The target is a SnoaL-like domain-containing protein from Mycobacteriaceae.

Target sequence: MPVIDVDQLDDVANRLFGAIERGDRAAVAALWSEDVRVWHSGDPRDNDRARALRVIDWFIDATAQRHYEILERQFFDGGFVQQHIVHATGRDGAQIDLRVCIVIKVGADGLITRVDEYFDPEDIAPLLDQVGT

Starting nanobody, numbered sequentially along the chain: QVQLVETGGGLVQPGGSLRLSCTASGFTDSSFLENWVRQAPGKGLEWLSSITSRSGKKLYADSVKGRFTISRDNAKNTLYLQMNSLQPDDTAVYFCAKSYFFFIRDDFDYWGQGTQVTVSS

Predicted starting complex, target first:
């Protein structure tokens, strides 16, 4: 089977988190396979592509600024694990600093096939007022 | 098996008050959000209020802010909605719902069966 190398995995990671920082929804969607599955802490289910993109849309809509502080990125065959802090400012000025461990798997075609994101869901609470009453 | 059960609905006159209760059983961990939602006759679902399970942050829809109060008794594993100044357009089936994830408006993981609230003379 073709093996995606570390430089390609690193490029996928940079493009994903950069796209989220910019609020570029189309760039995020373009990185995900049609069969991608995404799980987040607290969610009892795997999300399909459509639902996972709604989570991204919510995060972008709830925030005025987003910045990923990368603490560590480690590669394994077909993926990577990353520890980071997401610094985000809500539209009313609320600040969150969300400490995350994320595991991402990437297919040979360079598209993301699996995301598992681990964090404390209560840390997101300041953003709950930011999007649509 | 997990279960949410609402109680406290009924018939009340305009201007009256009711307190709804939602008792949870069978859950092995805390959800992220606990919610009240209603559905008036012939209408869609309307989110009313949420409370975060650990920090206790409370959120309200503009339509009920100042009249409704969400609260939780952790010892009884019970969610409450105190409804004051009720009017006929508050007539609806009221549901409690739990979310393990932060899609708070229309993507709840567990629902109760609902309790009818009717506000009329």
């Amino acid at each position: 089977m073709p093996v995606i190398d570390v430089d390609q995995l690193d490029d996928v990671a940079n493009r994903l988190f950069g796209a989220i920082e910019r609020g570029d929804r189309a760039a995020v969607a373009a990185l995900w396979s049609e069969d991608v599955r995404v799980w987040h802490s607290g969610d009892p289910r795997d999300n399909d592509r459509a639902r996972a993109l709604r989570v991204i849309d919510w995060f972008i809509d709830a925030t005025a600024q987003r910045h990923y502080e990368i603490l560590e990125r480690q590669f394994f065959d077909g993926g990577f694990v990353q520890q980071h802090i997401v610094h985000a400012t809500g539209r009313d000025g609320a600040q969150i600093d969300l400490r995350v461990c994320i595991v991402i798997k990437v297919g040979a075609d360079g598209l993301i096939t699996r995301v598992d994101e681990y964090f404390d869901p209560e840390d997101i609470a300041p953003l709950l007022d930011q999007v649509g009453t | 098996q997990v279960q949410l059960v609402e109680t406290g609905g009924g018939l009340v006159q305009p201007g009256g008050s009711l307190r709804l209760s939602c008792t949870a059983s069978g859950f092995t961990d805390s959800s992220f959000l606990e919610n009240w939602v209603r559905q008036a006759p012939g209408k869609g679902l309307e989110w009313l209020s949420s409370i975060t399970s650990r920090s206790g942050k409370k959120l309200y829809a503009d339509s009920v802010k100042g009249r409704f109060t969400i609260s939780r008794d952790n010892a009884k594993n019970t969610l409450y909605l105190q409804m004051n100044s009720l009017q006929p357009d508050d007539t609806a089936v009221y549901f409690c719902a739990k979310s393990y994830f932060f899609f708070i408006r229309d993507d709840f993981d567990y629902w109760g069966q609902g309790t009818q609230v009717t506000v009329s003379s």

Nothing here is measured: every structure and every effect on binding is a model's prediction.

Should the binder substitution F102L, in CDR3, be considered a gain-of-binding variant?

Result: No, predicted binding is neutral. The phenylalanine rests against target V55 and I124, whereas leucine only grazes target R51. The contacts do not explain why losing this packing costs so little. The starting design remains the current lead.

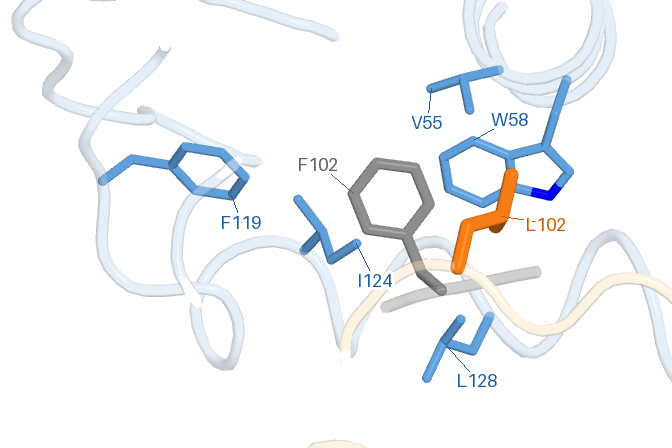
F102L with target V55, W58, F119, I124 and L128, showing the old side chain in gray, the new one in orange and target residues in blue. These views use one predicted model apiece and draw its polar contacts as dashes; the text goes by what most predictions agree on, which may be fewer bonds.

Do F32S in CDR1 and D109E in CDR3 together undermine what the current lead does well?

Result: No, the pair is predicted to keep pace, though it is not adopted. Serine gives up the ring's contacts with target P121, I124 and L128, while binder S31 picks up P121. Glutamate preserves the salt bridge to target R45 and adds packing there, but still lies near the like-charged target D43.

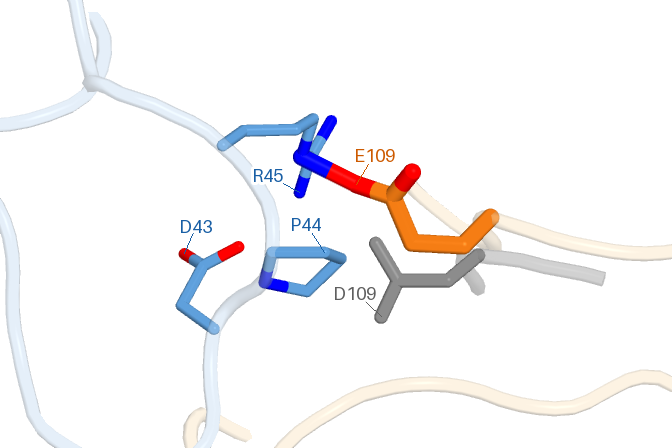
D109E with target D43, P44 and R45.

If Y100S is made in CDR3, would you expect a stronger or weaker binder?

Result: Stronger, by prediction. The tyrosine lies against target G42 and P44, while serine sits against D43 in the same loop. Binder F101 gains packing with target I124, and binder D109 with target R45, so the smaller residue may let CDR3 settle more snugly. Y100S enters the current lead.

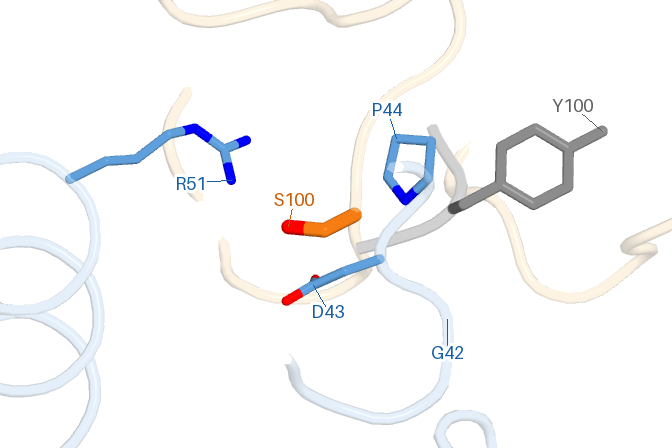
Y100S with target G42, D43, P44 and R51.

Should T52H, in CDR2, count as a gain-of-binding variant?

Result: No, it loses predicted binding and is dropped. Both residues only brush the target helix around E122 and L128, but with histidine, binder R54 and S55 each lose a hydrogen bond to target E122. The bulkier ring probably nudges its neighbors out of place.

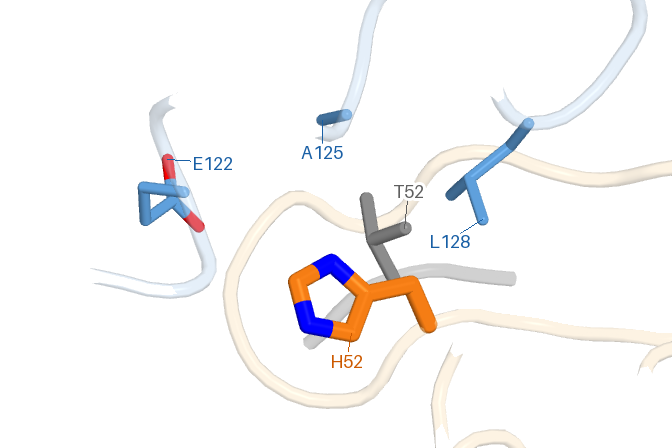
T52H with target E122, A125 and L128.

Does combining L59K in CDR2 with D107Y in CDR3 undermine the current lead?

Result: Yes, predicted binding falls sharply, and neither is kept. Lysine hydrogen-bonds to the backbone of target L128 but loses leucine's packing with target D129. Tyrosine still touches target R51 and R54, yet cannot replace aspartate's salt bridges to them. Losing that charge pairing is a plausible cause, although this round cannot separate the substitutions.

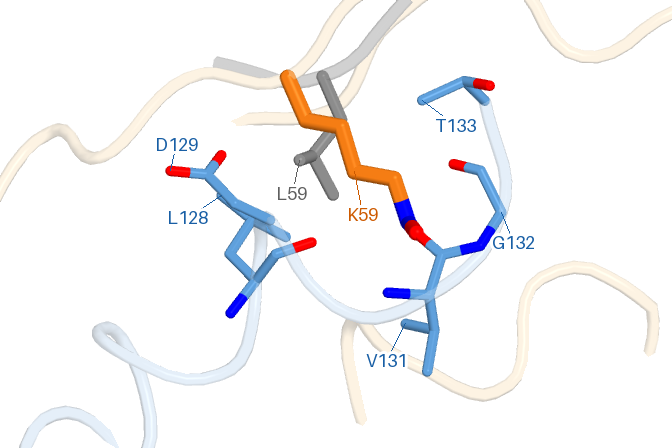
L59K with target L128, D129, V131, G132 and T133.

With R105K in CDR3, would you call the design a stronger or weaker binder?

Result: Neither; it is predicted to be comparable. Arginine leans on target T133, at the end of the chain, while lysine finds no lasting partner. Binder F103 takes up the T133 contact, which may compensate. The current lead keeps R105.

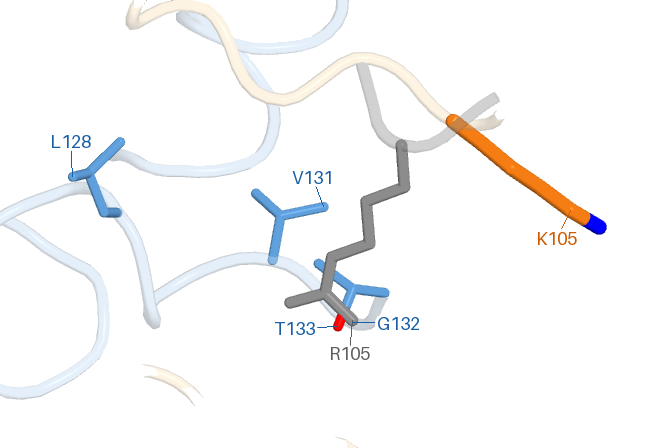
R105K with target L128, V131, G132 and T133.

Should F101L, in CDR3, be considered a gain in binding?

Result: No, computed binding is neutral, and F101 stays. Leucine loses contact with target E122 but holds on to P121 and I124. In this design, a smaller hydrophobic side chain seems enough for that patch of helix.

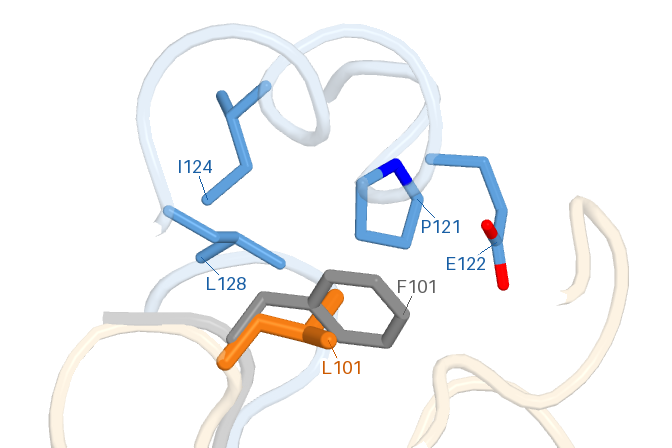
F101L with target P121, E122, I124 and L128.

Do S53P in CDR2 and D107E in CDR3 undermine what the current lead already does?

Result: No, they build on it in the prediction, and both are carried forward. Proline, like serine, only skims target E122. Glutamate retains the salt bridges to target R51 and R54, though a backbone hydrogen bond to R51 disappears. These contacts do not explain the gain. Proline might stiffen CDR2, or the longer acid might reach the arginines more comfortably.

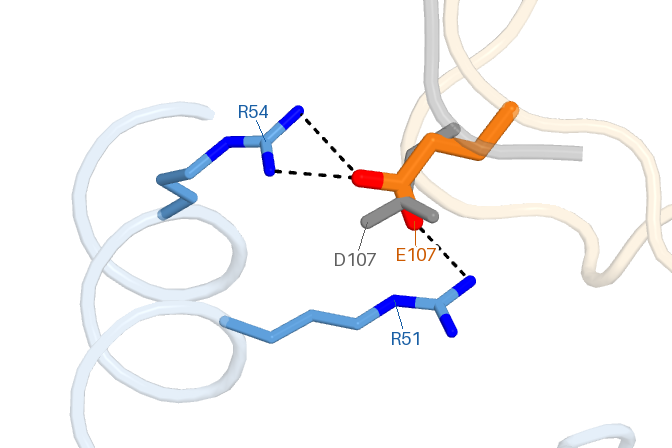
D107E with target R51 and R54.

If S55E in CDR2 and F102P in CDR3 are made together, is the binder stronger or weaker?

Result: Weaker, as modelled, so both are set aside. Glutamate forfeits serine's hydrogen bonds to target E122 and brings a like charge near it, although binder T52 and G56 form replacements. Proline keeps target V55 and W58 but misses H40, F119 and I124, which the phenylalanine reaches in the current lead. Either charge repulsion or thinner packing could be responsible.

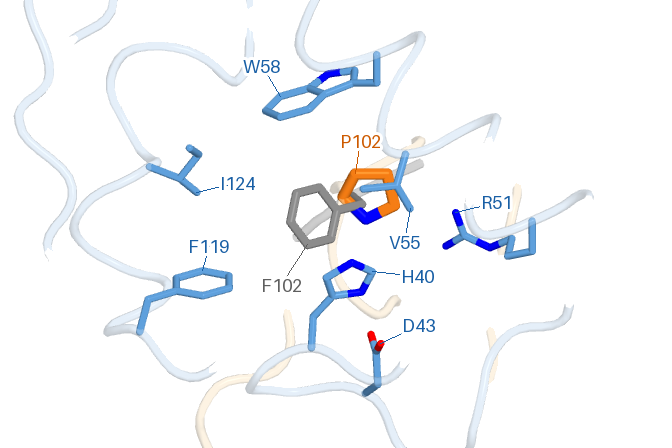
F102P with target H40, V55, W58, F119 and I124.

Now that the current lead carries S53P and D107E, should F101L be considered a gain-of-binding variant?

Result: No, this time it loses predicted binding and is rejected. Here the phenylalanine spans target P121, E122, I124 and L128, while leucine keeps only P121. The ring apparently does more work in this design, a reminder that a neutral substitution can become costly once other positions change.

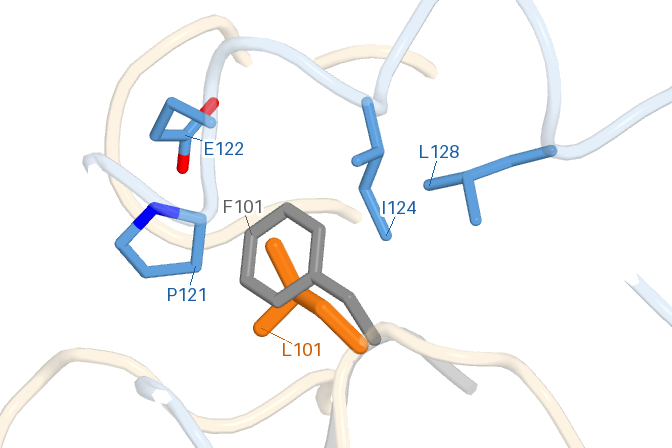
F101L with target P121, E122, I124 and L128.

Does pairing T52N in CDR2 with D109Y in CDR3 undermine the current lead?

Result: Yes, the prediction is far worse, and the pair is discarded. The variant cannot be placed reliably on the target, so its contacts are unknown. In the current lead, binder T52 makes only glancing contact, while binder D109 forms salt bridges with target R45 and R51. Removing that charge may matter, but T52N could contribute too.

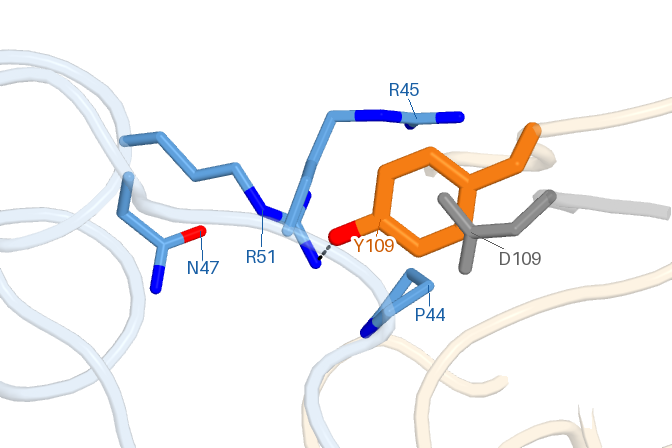
D109Y with target P44, R45, N47 and R51.

If L59K is made alone, would you expect a stronger or weaker binder?

Result: Weaker, by prediction, so L59 stays. Leucine's packing against target L128 and D129 gives way to hydrogen bonds with the backbone of target L128 and V131. Binder D106 also loses its salt bridge to target R54, while binder F103 and I104 gain contacts. The new bonds must compete with water and probably do not repay what is lost.

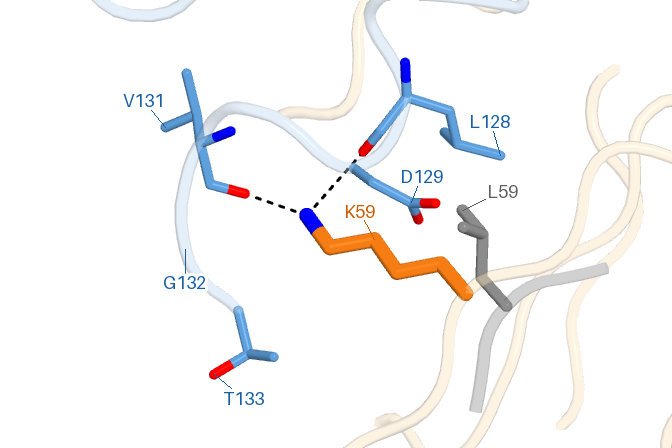
L59K with target L128, D129, V131, G132 and T133.

Should F32Y in CDR1 with S55G in CDR2 be considered a gain-of-binding variant?

Result: Yes, it gains predicted binding and becomes the current lead. Binder F32 by now rests on target P44, and tyrosine extends that contact to G42. Glycine surrenders serine's hydrogen bonds to target E122, but binder T52 and G56 bond to it instead, and binder S31 meets target P121. Some packing by binder K57, F101 and F102 is lost. Broader ring contact or a more pliable CDR2 turn may help, but neither substitution is tested alone.

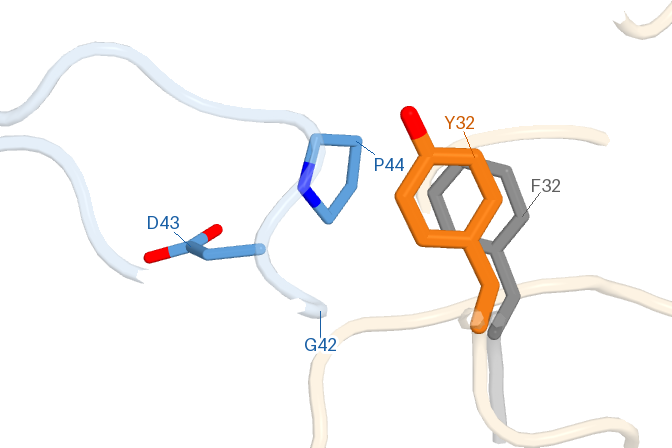
F32Y with target G42, D43 and P44.

Does D109W undermine what the current lead does well against the target?

Result: Yes, modelled binding weakens, and D109 is retained. Tryptophan covers target P44, R45 and R51 but cannot form aspartate's salt bridge to R45. Binder Y32 also loses target G42, and binder S100 and F102 lose target D43, suggesting that the large ring disturbs the fit along this loop.

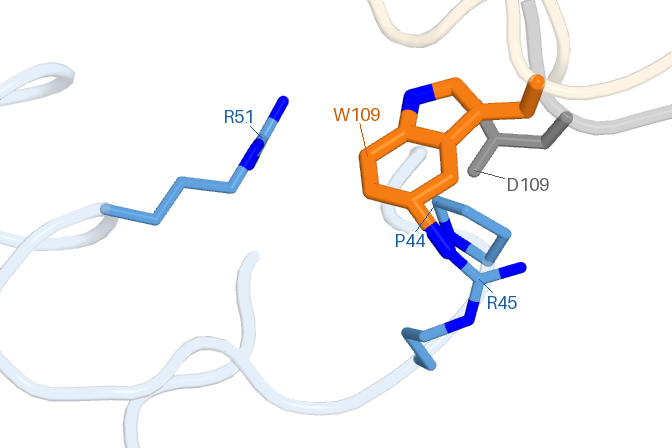
D109W with target P44, R45 and R51.

With G56Y in CDR2 and D109Q in CDR3, would you call the binder stronger or weaker?

Result: Much weaker in the prediction, and neither is adopted. Tyrosine keeps the backbone hydrogen bond to target E122 and adds packing there. Glutamine still lies against target P44 and R45, but the salt bridge is gone. Despite some new contacts elsewhere, binder S31 and Y32 lose target P121 and G42, respectively. The missing charge fits the earlier rounds at position 109, although replacing a flexible glycine could also strain CDR2.

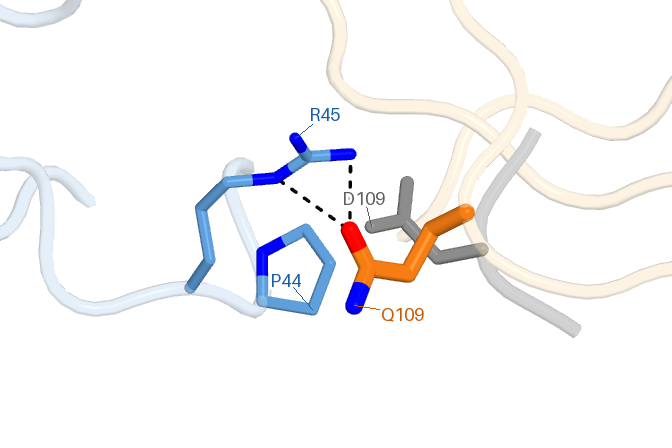
D109Q with target P44 and R45.

The best design overall carries F32Y, S53P, S55G, Y100S and D107E, and is predicted to bind far better than the starting nanobody.

Its sequence: QVQLVETGGGLVQPGGSLRLSCTASGFTDSSYLENWVRQAPGKGLEWLSSITPRGGKKLYADSVKGRFTISRDNAKNTLYLQMNSLQPDDTAVYFCAKSSFFFIRDEFDYWGQGTQVTVSS

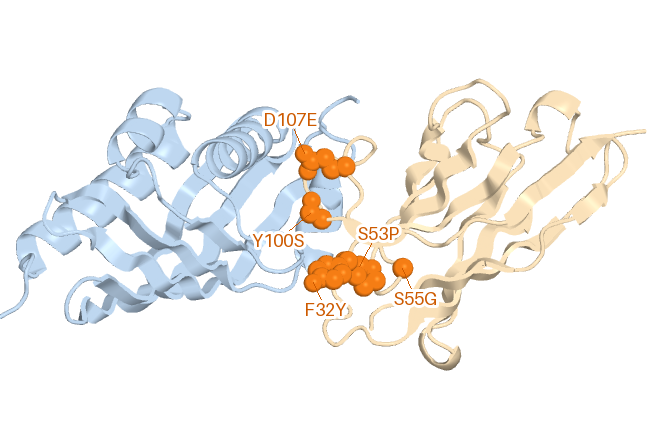
The final complex, with the target in pale blue, the binder in pale orange and the side chains that differ from the start as orange spheres.

Against this target, the predictions favor acidic CDR3 side chains facing a cluster of arginines. Binder E107 pairs with target R45, R51 and R54, and binder D109 with R45. Designs with either aspartate or glutamate at these positions hold up. Every variant that removes one of these charges fares worse, although only D109W does so without a second substitution.

They also favor hydrophobic side chains against the target's helices: binder F101 on target P121, I124 and L128, binder F102 and F103 around target V55, and binder L59 on target L128. Leucine is tolerated at 102 in the starting design, but at 101 its effect depends on context. Along the target's G42 to P44 loop, a small serine suits binder position 100, and the best design places tyrosine at 32.

In CDR2, the favored arrangement has binder T52, R54 and G56 hydrogen-bonding to target E122, while binder R54 and K57 pair with target D120 and D129. The predictions argue against histidine at binder position 52, lysine at 59, the combination of S55E and F102P, and uncharged replacements at 107 or 109.